# Fitting an antibody to the helices and strands of a bacterial RNA-binding protein

The target is an RNA-binding protein from Campylobacterota, or possibly one domain of it.

Target sequence: MIVEFVENYLSLLIDDKDSYNIELQEISENFSHINIYAKEDCIGLIVGKRGMLKNSLKTVINGCKIKNGKAYKINVIQKD

The site spans helical residues from E40 to N55, a loop carrying R50 and G51, and strands that present Q25, I27, H33, Y37, K73, N75, I77 and Q78. K79 and D80 form the tail.

The binder is an antibody Fv, numbered sequentially along each chain. Its residues carry a VH or VL label, while unlabelled residues belong to the target.

Starting design: VH: QVQLVQSGAEVKKPGSSVKVSCKASGYKFTLYGMHWVRQAPGQGLEWIGYINANDGDIEYNQKFKDKATITADESTNTAYMELSSLRSEDTAVYYCARASVRRSYWGQGTLVTVSS VL: DIQMTQSPSTLSASVGDRVTITCSASSSKSLFHWYQQKPGKAPKLLIYTASSRASGVPARFSGSGSGTEFTLTISSLQPDDFATYYCHQWPPTLWTFGQGTKVEVK

Predicted structure:
Amino acid sequence: MIVEFVENYLSLLIDDKDSYNIELQEISENFSHINIYAKEDCIGLIVGKRGMLKNSLKTVINGCKIKNGKAYKINVIQKD
Amino acid sequence: QVQLVQSGAEVKKPGSSVKVSCKASGYKFTLYGMHWVRQAPGQGLEWIGYINANDGDIEYNQKFKDKATITADESTNTAYMELSSLRSEDTAVYYCARASVRRSYWGQGTLVTVSS
Amino acid sequence: DIQMTQSPSTLSASVGDRVTITCSASSSKSLFHWYQQKPGKAPKLLIYTASSRASGVPARFSGSGSGTEFTLTISSLQPDDFATYYCHQWPPTLWTFGQGTKVEVK
């Protein structure tokens, strides 16, 4: 499950599970948003310099799902 | 003390363009997206689009994708929205807004009037 | 994809009245907010995540609902509360507003 994969990934970066939560939002049959709501001090850890970590995560997820015809966009949002 | 300060009111002729600015202060500009919202006289709020200056993430309301161009300059902490091919129906107050789940901050609004 | 329908579009009320505004959303997987707007001013966040009051919002304002049906209630209308109210659904990059409810003096 995509949400579980993203949760496992974020747990390696962030110790406090209460600092973030993940929402899967269907946009169309084959396209969804993964919305990561995080406290301000966690945003940099998730996004990385110039967005490099977020983009790498997106690339990995979409690489795994291309044959199934589903694509994802990752959004990182401030909770506070 | 988060502040969003927009450029002043504009009066434009049909067919021209306008670029509205929104200067942010009091927070790290790249940690939040900047949204643009319009409100025609006597009408409701319409979302135009969004940009995040950190990674260049941009989304538009499909209604406005051929009308509006949203950009940002992180060196000056300023977001911009350019409206092209102005028509009288584009007369509105245009707001920039920064939001988190629990808070939102809005600019003062920029009135753009399109008349012959 | 996301559509927001408010009811009523206009509401006439007197000071002291209990005011109820409803909003139907087409999606249940997004954040739901209420905004207040007075003429010539930018919108002000009133309620976030359906039921939490934003900082400085008086206790007479309350929000309720879940899924696709949401309600804003003003328990005893005050003179400062004559304004237009918007429901707002917030997926992070796809903001949608209801058409607005104008609360005006009876």
């Amino acid at each position: 499950m995509i949400v579980e994969f993203v949760e496992n990934y974020l747990s390696l970066l962030i110790d406090d599970k209460d600092s973030y939560n993940i929402e899967l939002q269907e946009i169309s049959e084959n396209f969804s948003h993964i919305n990561i709501y995080a406290k301000e001090d966690c945003i940099g850890l998730i996004v990385g310099k110039r967005g490099m970590l977020k983009n790498s995560l997106k690339t990995v997820i979409n690489g795994c799902k291309i044959k199934n015809g589903k694509a994802y966009k990752i959004n990182v949002i401030q909770k506070d | 003390q988060v502040q969003l300060v927009q450029s002043g009111a504009e009066v434009k002729k049909p067919g021209s363009s306008v670029k509205v600015s929104c200067k942010a202060s009091g927070y790290k500009f790249t940690l939040y997206g900047m949204h643009w919202v319009r409100q025609a006289p006597g009408q409701g709020l319409e979302w135009i689009g969004y940009i995040n200056a950190n990674d260049g993430d941009i989304e538009y309301n499909q209604k406005f994708k051929d009308k509006a161009t949203i950009t940002a300059d992180e060196s000056t902490n300023t977001a911009y929205m350019e409206l092209s091919s102005l028509r009288s129906e584009d007369t509105a107050v245009y707001y920039c807004a920064r939001a988190s789940v629990r808070r939102s901050y809005w600019g003062q609004g920029t009135l753009v009037t399109v008349s012959s | 994809d996301i559509q927001m329908t408010q009811s009523p579009s206009t509401l006439s009320a007197s000071v002291g009245d209990r005011v109820t505004i409803t909003c139907s959303a087409s999606s249940s997987k997004s954040l739901f907010h209420w905004y207040q707007q007075k003429p010539g001013k930018a919108p002000k966040l009133l309620i976030y995540t359906a039921s939490s009051r934003a900082s400085g919002v008086p206790a007479r304002f309350s929000g309720s609902g879940s899924g696709t049906e949401f309600t804003l209630t003003i328990s005893s209308l005050q003179p400062d509360d004559f304004a237009t109210y918007y429901c707002h659904q917030w997926p992070p990059t796809l903001w949608t507003f209801g058409q607005g409810t104008k609360v005006e003096v009876k």

Every structure and outcome here is computed, and none comes from a measured affinity. A script chooses the mutations, and each candidate is built on and compared with the incumbent, the best design so far.

## The helical face and the strand edge

The first candidate changes N to I at position 54 of VH and P to L at position 91 of VL. Computed binding goes down sharply. Both new side chains make firmer contact, VH I54 with V47 and VL L91 with Q25. Elsewhere, though, VH V101 loses its backbone hydrogen bond to Q78, and VH S100 leaves Q78 and bonds differently to D80. Disturbing this CDR-H3 anchor may outweigh the local gains.

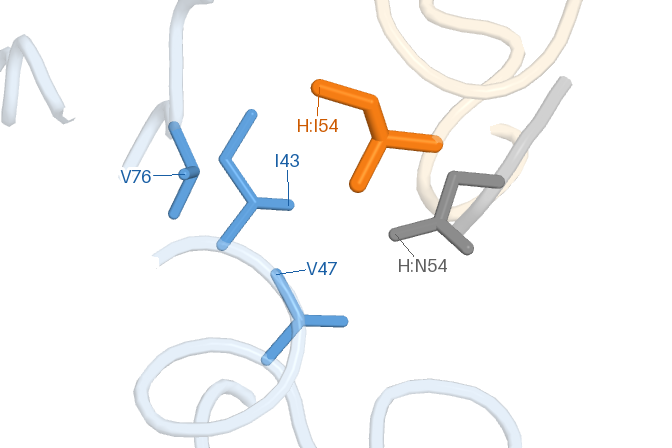
VH N to I at position 54 near I43, V47 and V76, with the old binder overlaid on the new pose (old side chain gray, new orange, target blue). Dashes in these pictures mark polar contacts in a single prediction; only those that persist from model to model count as bonds in the text.

With L to D at position 31 and N to I at position 54, both in VH, computed binding goes down. VH I54 again meets V47. The CDR-H1 leucine rests against E40 and I43, whereas aspartate keeps I43 but brings a negative charge near E40, a likely source of repulsion.

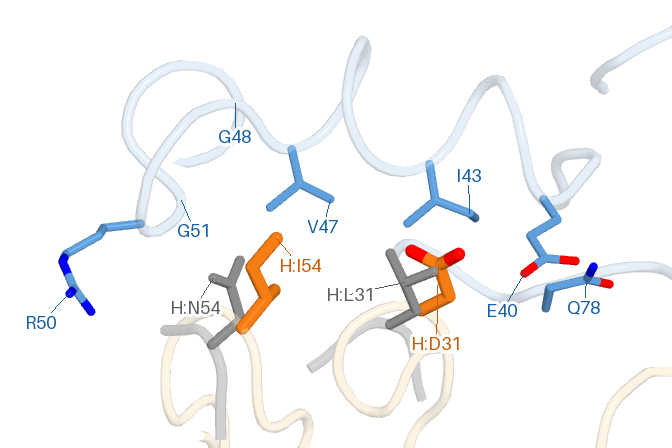
VH L to D at position 31 and N to I at position 54, with E40, I43 and V47.

## The CDR3 loops along the strands

Next come V to R at position 101 of VH and, in VL, K to R at position 29 and P to Q at position 92. Computed binding goes far down, and no reliable complex emerges. The original VL residues only graze the target, but VH V101 sits against Y37 and K79. A long cation may fit poorly beside that lysine.

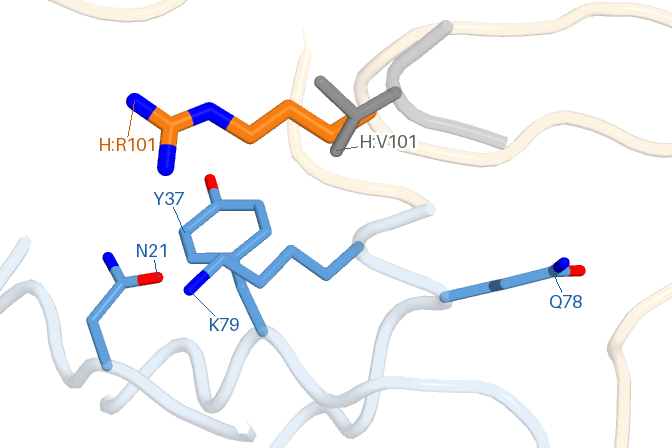
VH V to R at position 101, with N21, Y37, Q78 and K79.

Two aromatic mutations in VH, Y to F at position 32 and V to W at position 101, send computed binding down. VH F32 adds E40 and I43 to its Q78 contact, and VH W101 keeps the valine's contacts while reaching N21. VH R98 gains a hydrogen bond to Q78, and VH L31 loses E40. These mostly added contacts do not explain the decline.

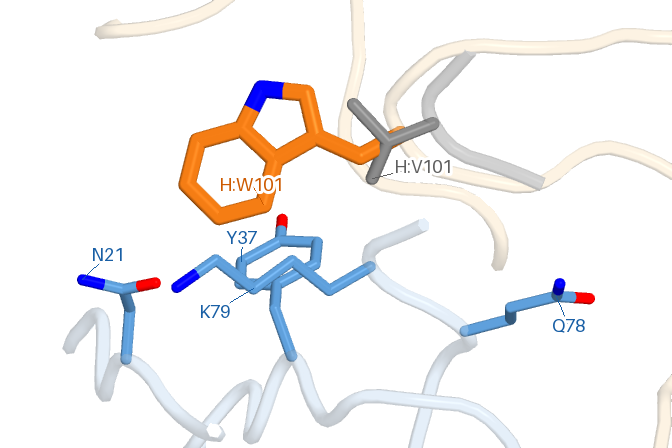
VH V to W at position 101, with N21, Y37, Q78 and K79.

Another candidate combines L to V at position 31 and S to D at position 100 in VH with P to F at position 92 in VL. Computed binding goes down steeply, leaving no trustworthy pose. VH S100 normally hydrogen-bonds to the backbone of D80, so an acid there might be repelled, but the three effects cannot be separated.

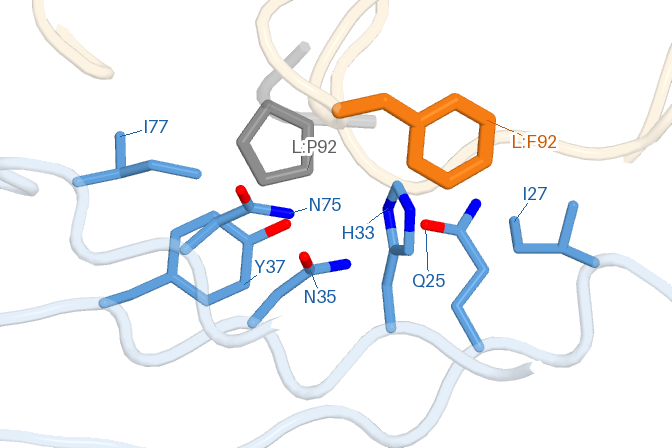
VL P to F at position 92, with Q25, N35, Y37, N75 and I77.

When R to Q at position 102 of VH joins P to G at position 92 of VL, computed binding goes up. VH Q102 contacts K79 as well as D80, perhaps because a neutral side chain sits more easily beside lysine. VL G92 only skims the strands, but VL T93 now reaches N75 and VL L94 reaches H33, suggesting that a more flexible loop settles closer. Both mutations carry forward in the new incumbent.

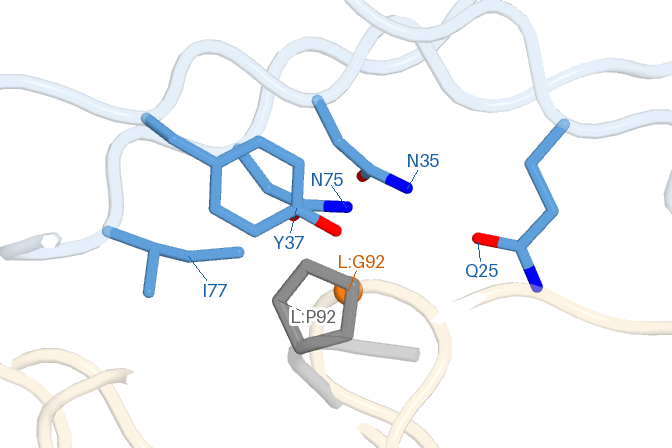
VL P to G at position 92, with Q25, N35, Y37, N75 and I77.

## From CDR-H1 across to CDR-L3

In VH, G to L at position 33 and N to I at position 54 leave computed binding about level. The leucine merely brushes V76, where glycine has no lasting contact, and the isoleucine lies against R50 and G51 just as asparagine does. VH Y50 gains a hydrogen bond to K73, but the incumbent stays.

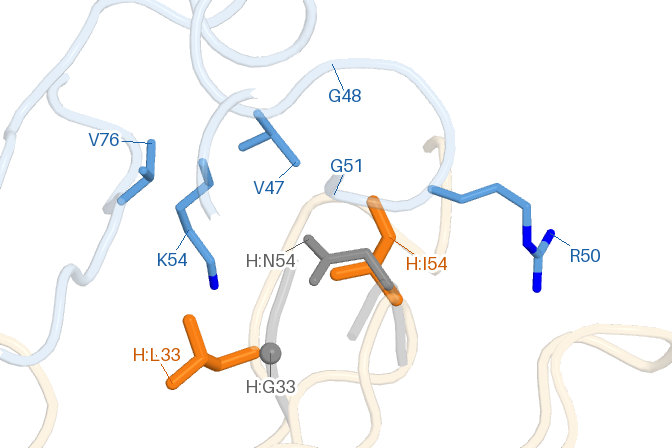
VH N to I at position 54 and G to L at position 33, with R50, G51 and V76.

Pairing L to G at position 31 of VH with L to I at position 94 of VL takes computed binding down. In the incumbent, VH L31 covers I43, G44 and V47, while glycine scarcely reaches I43. VL I94 trades firm contact with H33 for glancing ones with Q25, I27 and H33. Both losses of packing plausibly matter.

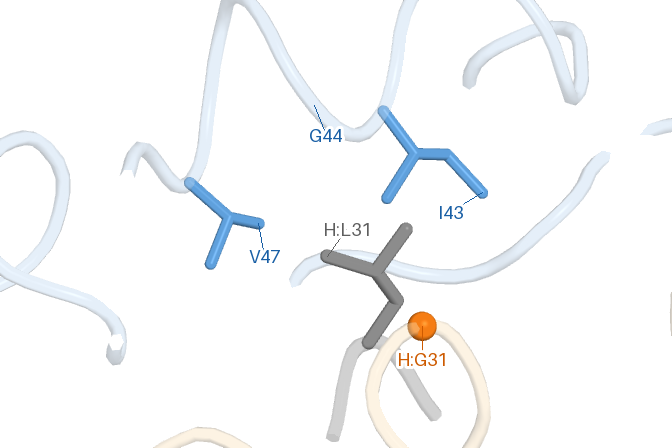
VH L to G at position 31, with I43, G44 and V47.

Three glycines arrive together: D to G at position 57 of VH, and P to G at position 91 and L to G at position 94 of VL. Computed binding goes down heavily, with no dependable placement on the target. The removed side chains supply, respectively, a salt bridge to K73 and packing against Q25 and H33. CDR-L3 may also become too floppy.

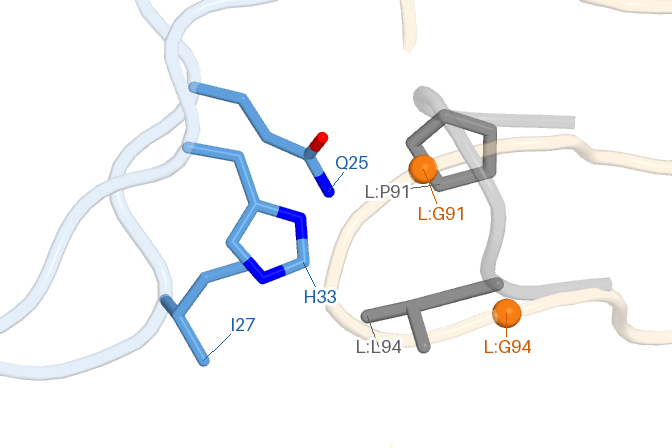
VL P to G at position 91 and L to G at position 94, overlaid on the earlier design's pose, with Q25, I27 and H33.

A VL candidate carries L to V at position 31, P to L at position 91 and T to L at position 93. Computed binding goes up. VL V31 keeps Y37, VL L91 extends from Q25 to I27, and VL L93 extends from N75 to I77. Leucines reaching exposed isoleucines suggest better hydrophobic burial, though no mutation is tested alone.

The VL G92 backbone also bonds to Q25, and K73 exchanges its salt bridge with VH E59 for a hydrogen bond with VH Y50. All three mutations enter the incumbent. VL L91 also appears in the first candidate, so its company seems to matter.

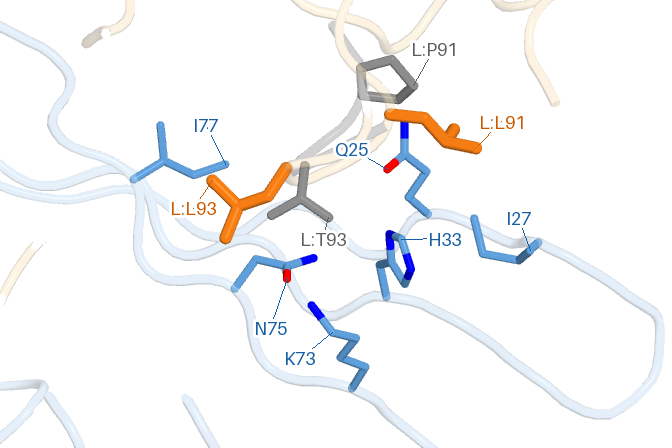
VL P to L at position 91 and T to L at position 93, with Q25, I27, N75 and I77.

## VH beside the helices

Y to S at position 32 and N to I at position 54 in VH accompany V to L at position 31 in VL. Computed binding hardly moves. VH S32 gives up I43 and only grazes Q78, VH I54 shifts from R50 and G51 to V47, and VL L31 keeps Y37. VH L31 loses G44 and V47, which a new backbone bond between VH V101 and K79 may offset.

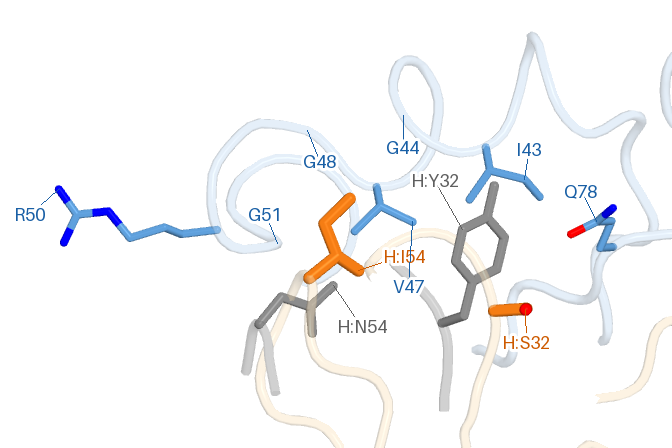
VH N to I at position 54 and Y to S at position 32, with I43, V47, R50 and Q78.

After N to R at position 52 and N to I at position 54 in VH, computed binding is essentially unchanged. Arginine replaces a faint K54 contact with a hydrogen bond to the V76 backbone, but puts positive charge near K54. VH I54 loosens from R50 and G51. CDR-H1 trades hydrophobic contacts for bonds from VH K28 and VH Y32 to E40, so gains and losses appear to cancel.

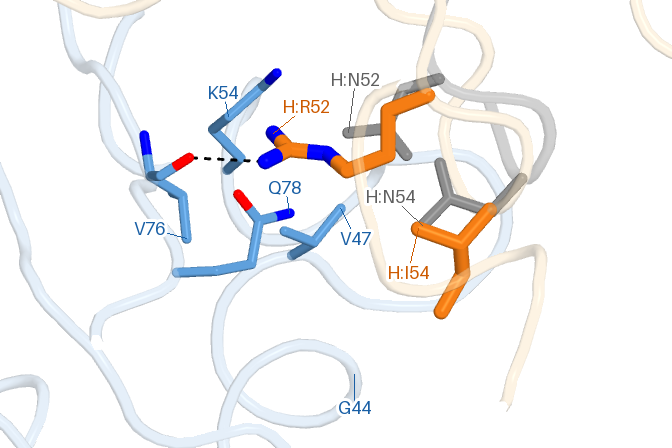
VH N to I at position 54 and N to R at position 52, with the old binder overlaid on the new pose, near V47, K54 and V76.

The VH pair of L to D at position 31 and N to I at position 54 returns on this incumbent, and computed binding goes down. Aspartate abandons I43, G44 and V47 and sits near the acidic E40. VH Y32 also leaves I43, while bonding to Q78. VH I54 moves onto V47, apparently too little compensation.

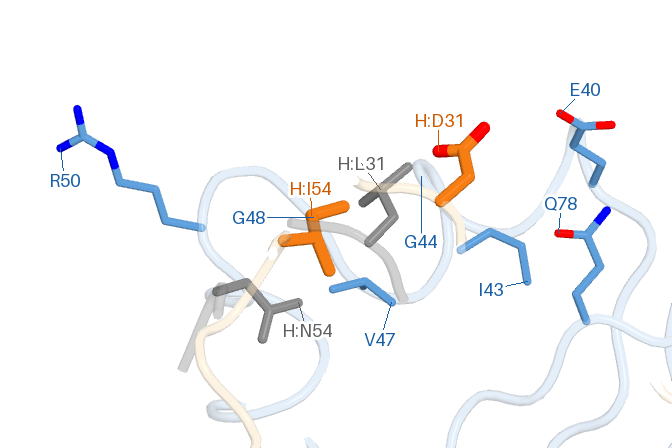
VH N to I at position 54 and L to D at position 31, with E40, I43, G44 and V47.

Combining L to D at position 31 with N to R at position 52 in VH also moves computed binding down. VH R52 again bonds to V76 near K54, and VH D31 only brushes I43 and G44. Despite new hydrogen bonds to the E40 and G48 backbones, packing thins at G51, K73 and H33. No repulsion from E40 shows here, so lost hydrophobic cover may be the aspartate's more general problem.

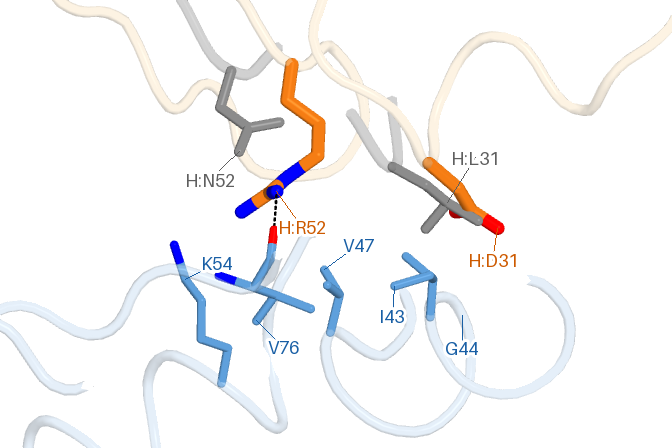
VH L to D at position 31 and N to R at position 52, with I43, G44, K54 and V76.

For N to R at position 52 with G to D at position 56, both in VH, computed binding holds steady. Arginine makes the same compromise between V76 and K54, and neither residue at VH position 56 engages the target. VH E59 regains its K73 salt bridge, perhaps balancing packing lost at I43, V47 and G51.

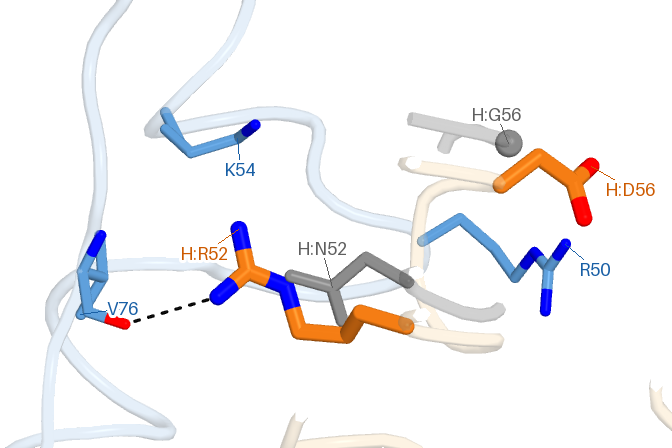
VH N to R at position 52 and G to D at position 56, with R50, K54 and V76.

L to D at position 31 of VH, with L to H at position 94 of VL, drives computed binding far down. VH D31 leaves the hydrophobic patch and lies near E40, though its backbone bonds to Q78. VL H94 loses the leucine's hold on H33. New bonds from VH Y32 to E40 and VH E59 to K73 seem unable to replace packing lost in both chains.

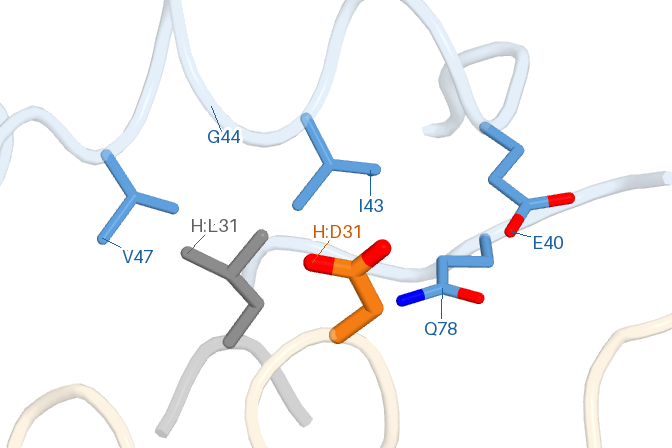
VH L to D at position 31, with E40, I43, G44, V47 and Q78.

## Around K54 and Q78

A VH candidate brings N to Y at position 54, D to H at position 55 and S to R at position 100. Computed binding goes down sharply, and the pose is unresolved. It removes the acid that pairs with K54 and adds bulk where small residues meet R50, G51 and Q78. Any of these could be responsible.

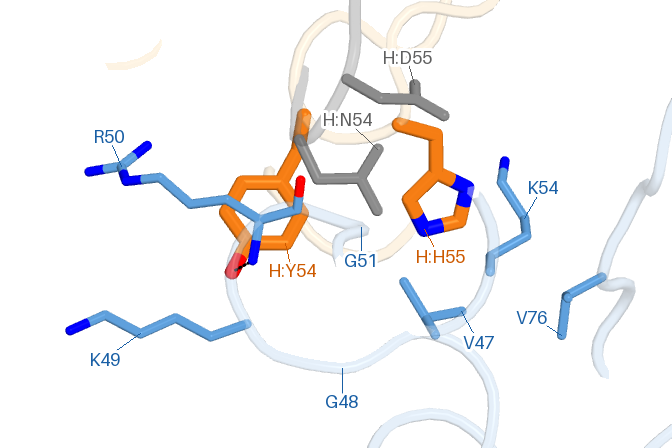
VH N to Y at position 54 and D to H at position 55, with R50, G51 and K54.

With Y to Q at position 32 and S to E at position 100 in VH, computed binding goes down. VH Q32 leaves I43 and Q78 for a slight touch on V76. VH E100 hydrogen-bonds to Q78 but drops the serine's bond to D80. The VL K29 backbone gains Q25, yet packing at I43, V47 and G51 is lost, which probably contributes.

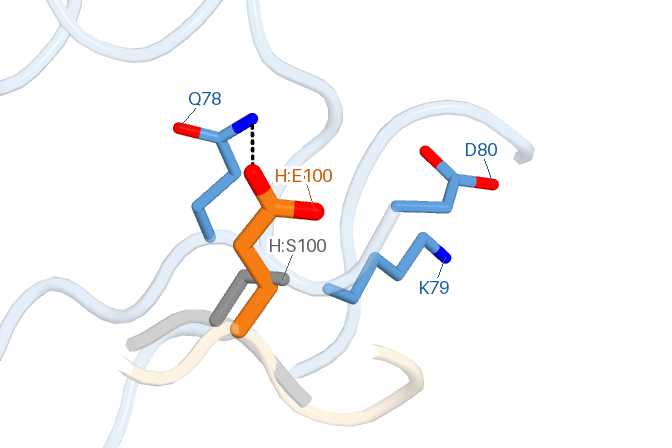
VH S to E at position 100, with Q78, K79 and D80.

## The whole interface

The best design is the incumbent carrying VH Q102 and VL V31, L91, G92 and L93. Its computed binding is up from the start, and its predicted interface is moderately confident.

Final design: VH: QVQLVQSGAEVKKPGSSVKVSCKASGYKFTLYGMHWVRQAPGQGLEWIGYINANDGDIEYNQKFKDKATITADESTNTAYMELSSLRSEDTAVYYCARASVQRSYWGQGTLVTVSS VL: DIQMTQSPSTLSASVGDRVTITCSASSSKSVFHWYQQKPGKAPKLLIYTASSRASGVPARFSGSGSGTEFTLTISSLQPDDFATYYCHQWLGLLWTFGQGTKVEVK

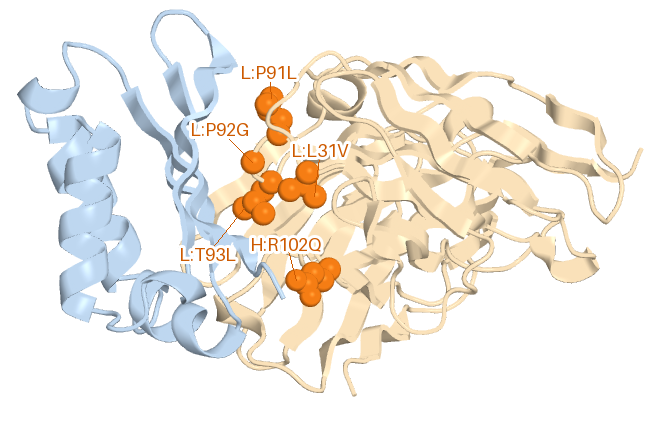
The final complex, with the target pale blue, the binder pale orange and side chains that differ from the start as orange spheres.

The predictions favor hydrophobic cover on both sides of the site, although all the evidence comes from combined mutations. On the helix, VH L31 covers I43, G44 and V47, and every candidate replacing it goes down in computed binding. On the strands, the favored CDR-L3 has VL W90 against I77, leucines at positions 91, 93 and 94 against I27, I77 and H33, and a glycine at 92.

Along Q78 to D80, the models favor small VH S100, compact hydrophobic VH V101 and neutral VH Q102, with their hydrogen bonds to the target backbone intact. Acids at VH positions 55, 57 and 74 complement K54, K73 and R50.

Arginine at VH position 52 and isoleucine at 54 bring no predicted gain in the combinations tried. The predictions argue for avoiding an acid or a shorter side chain at VH 31, charge at VH 100, bulk at VH 101, and the loss of leucine at VL 94.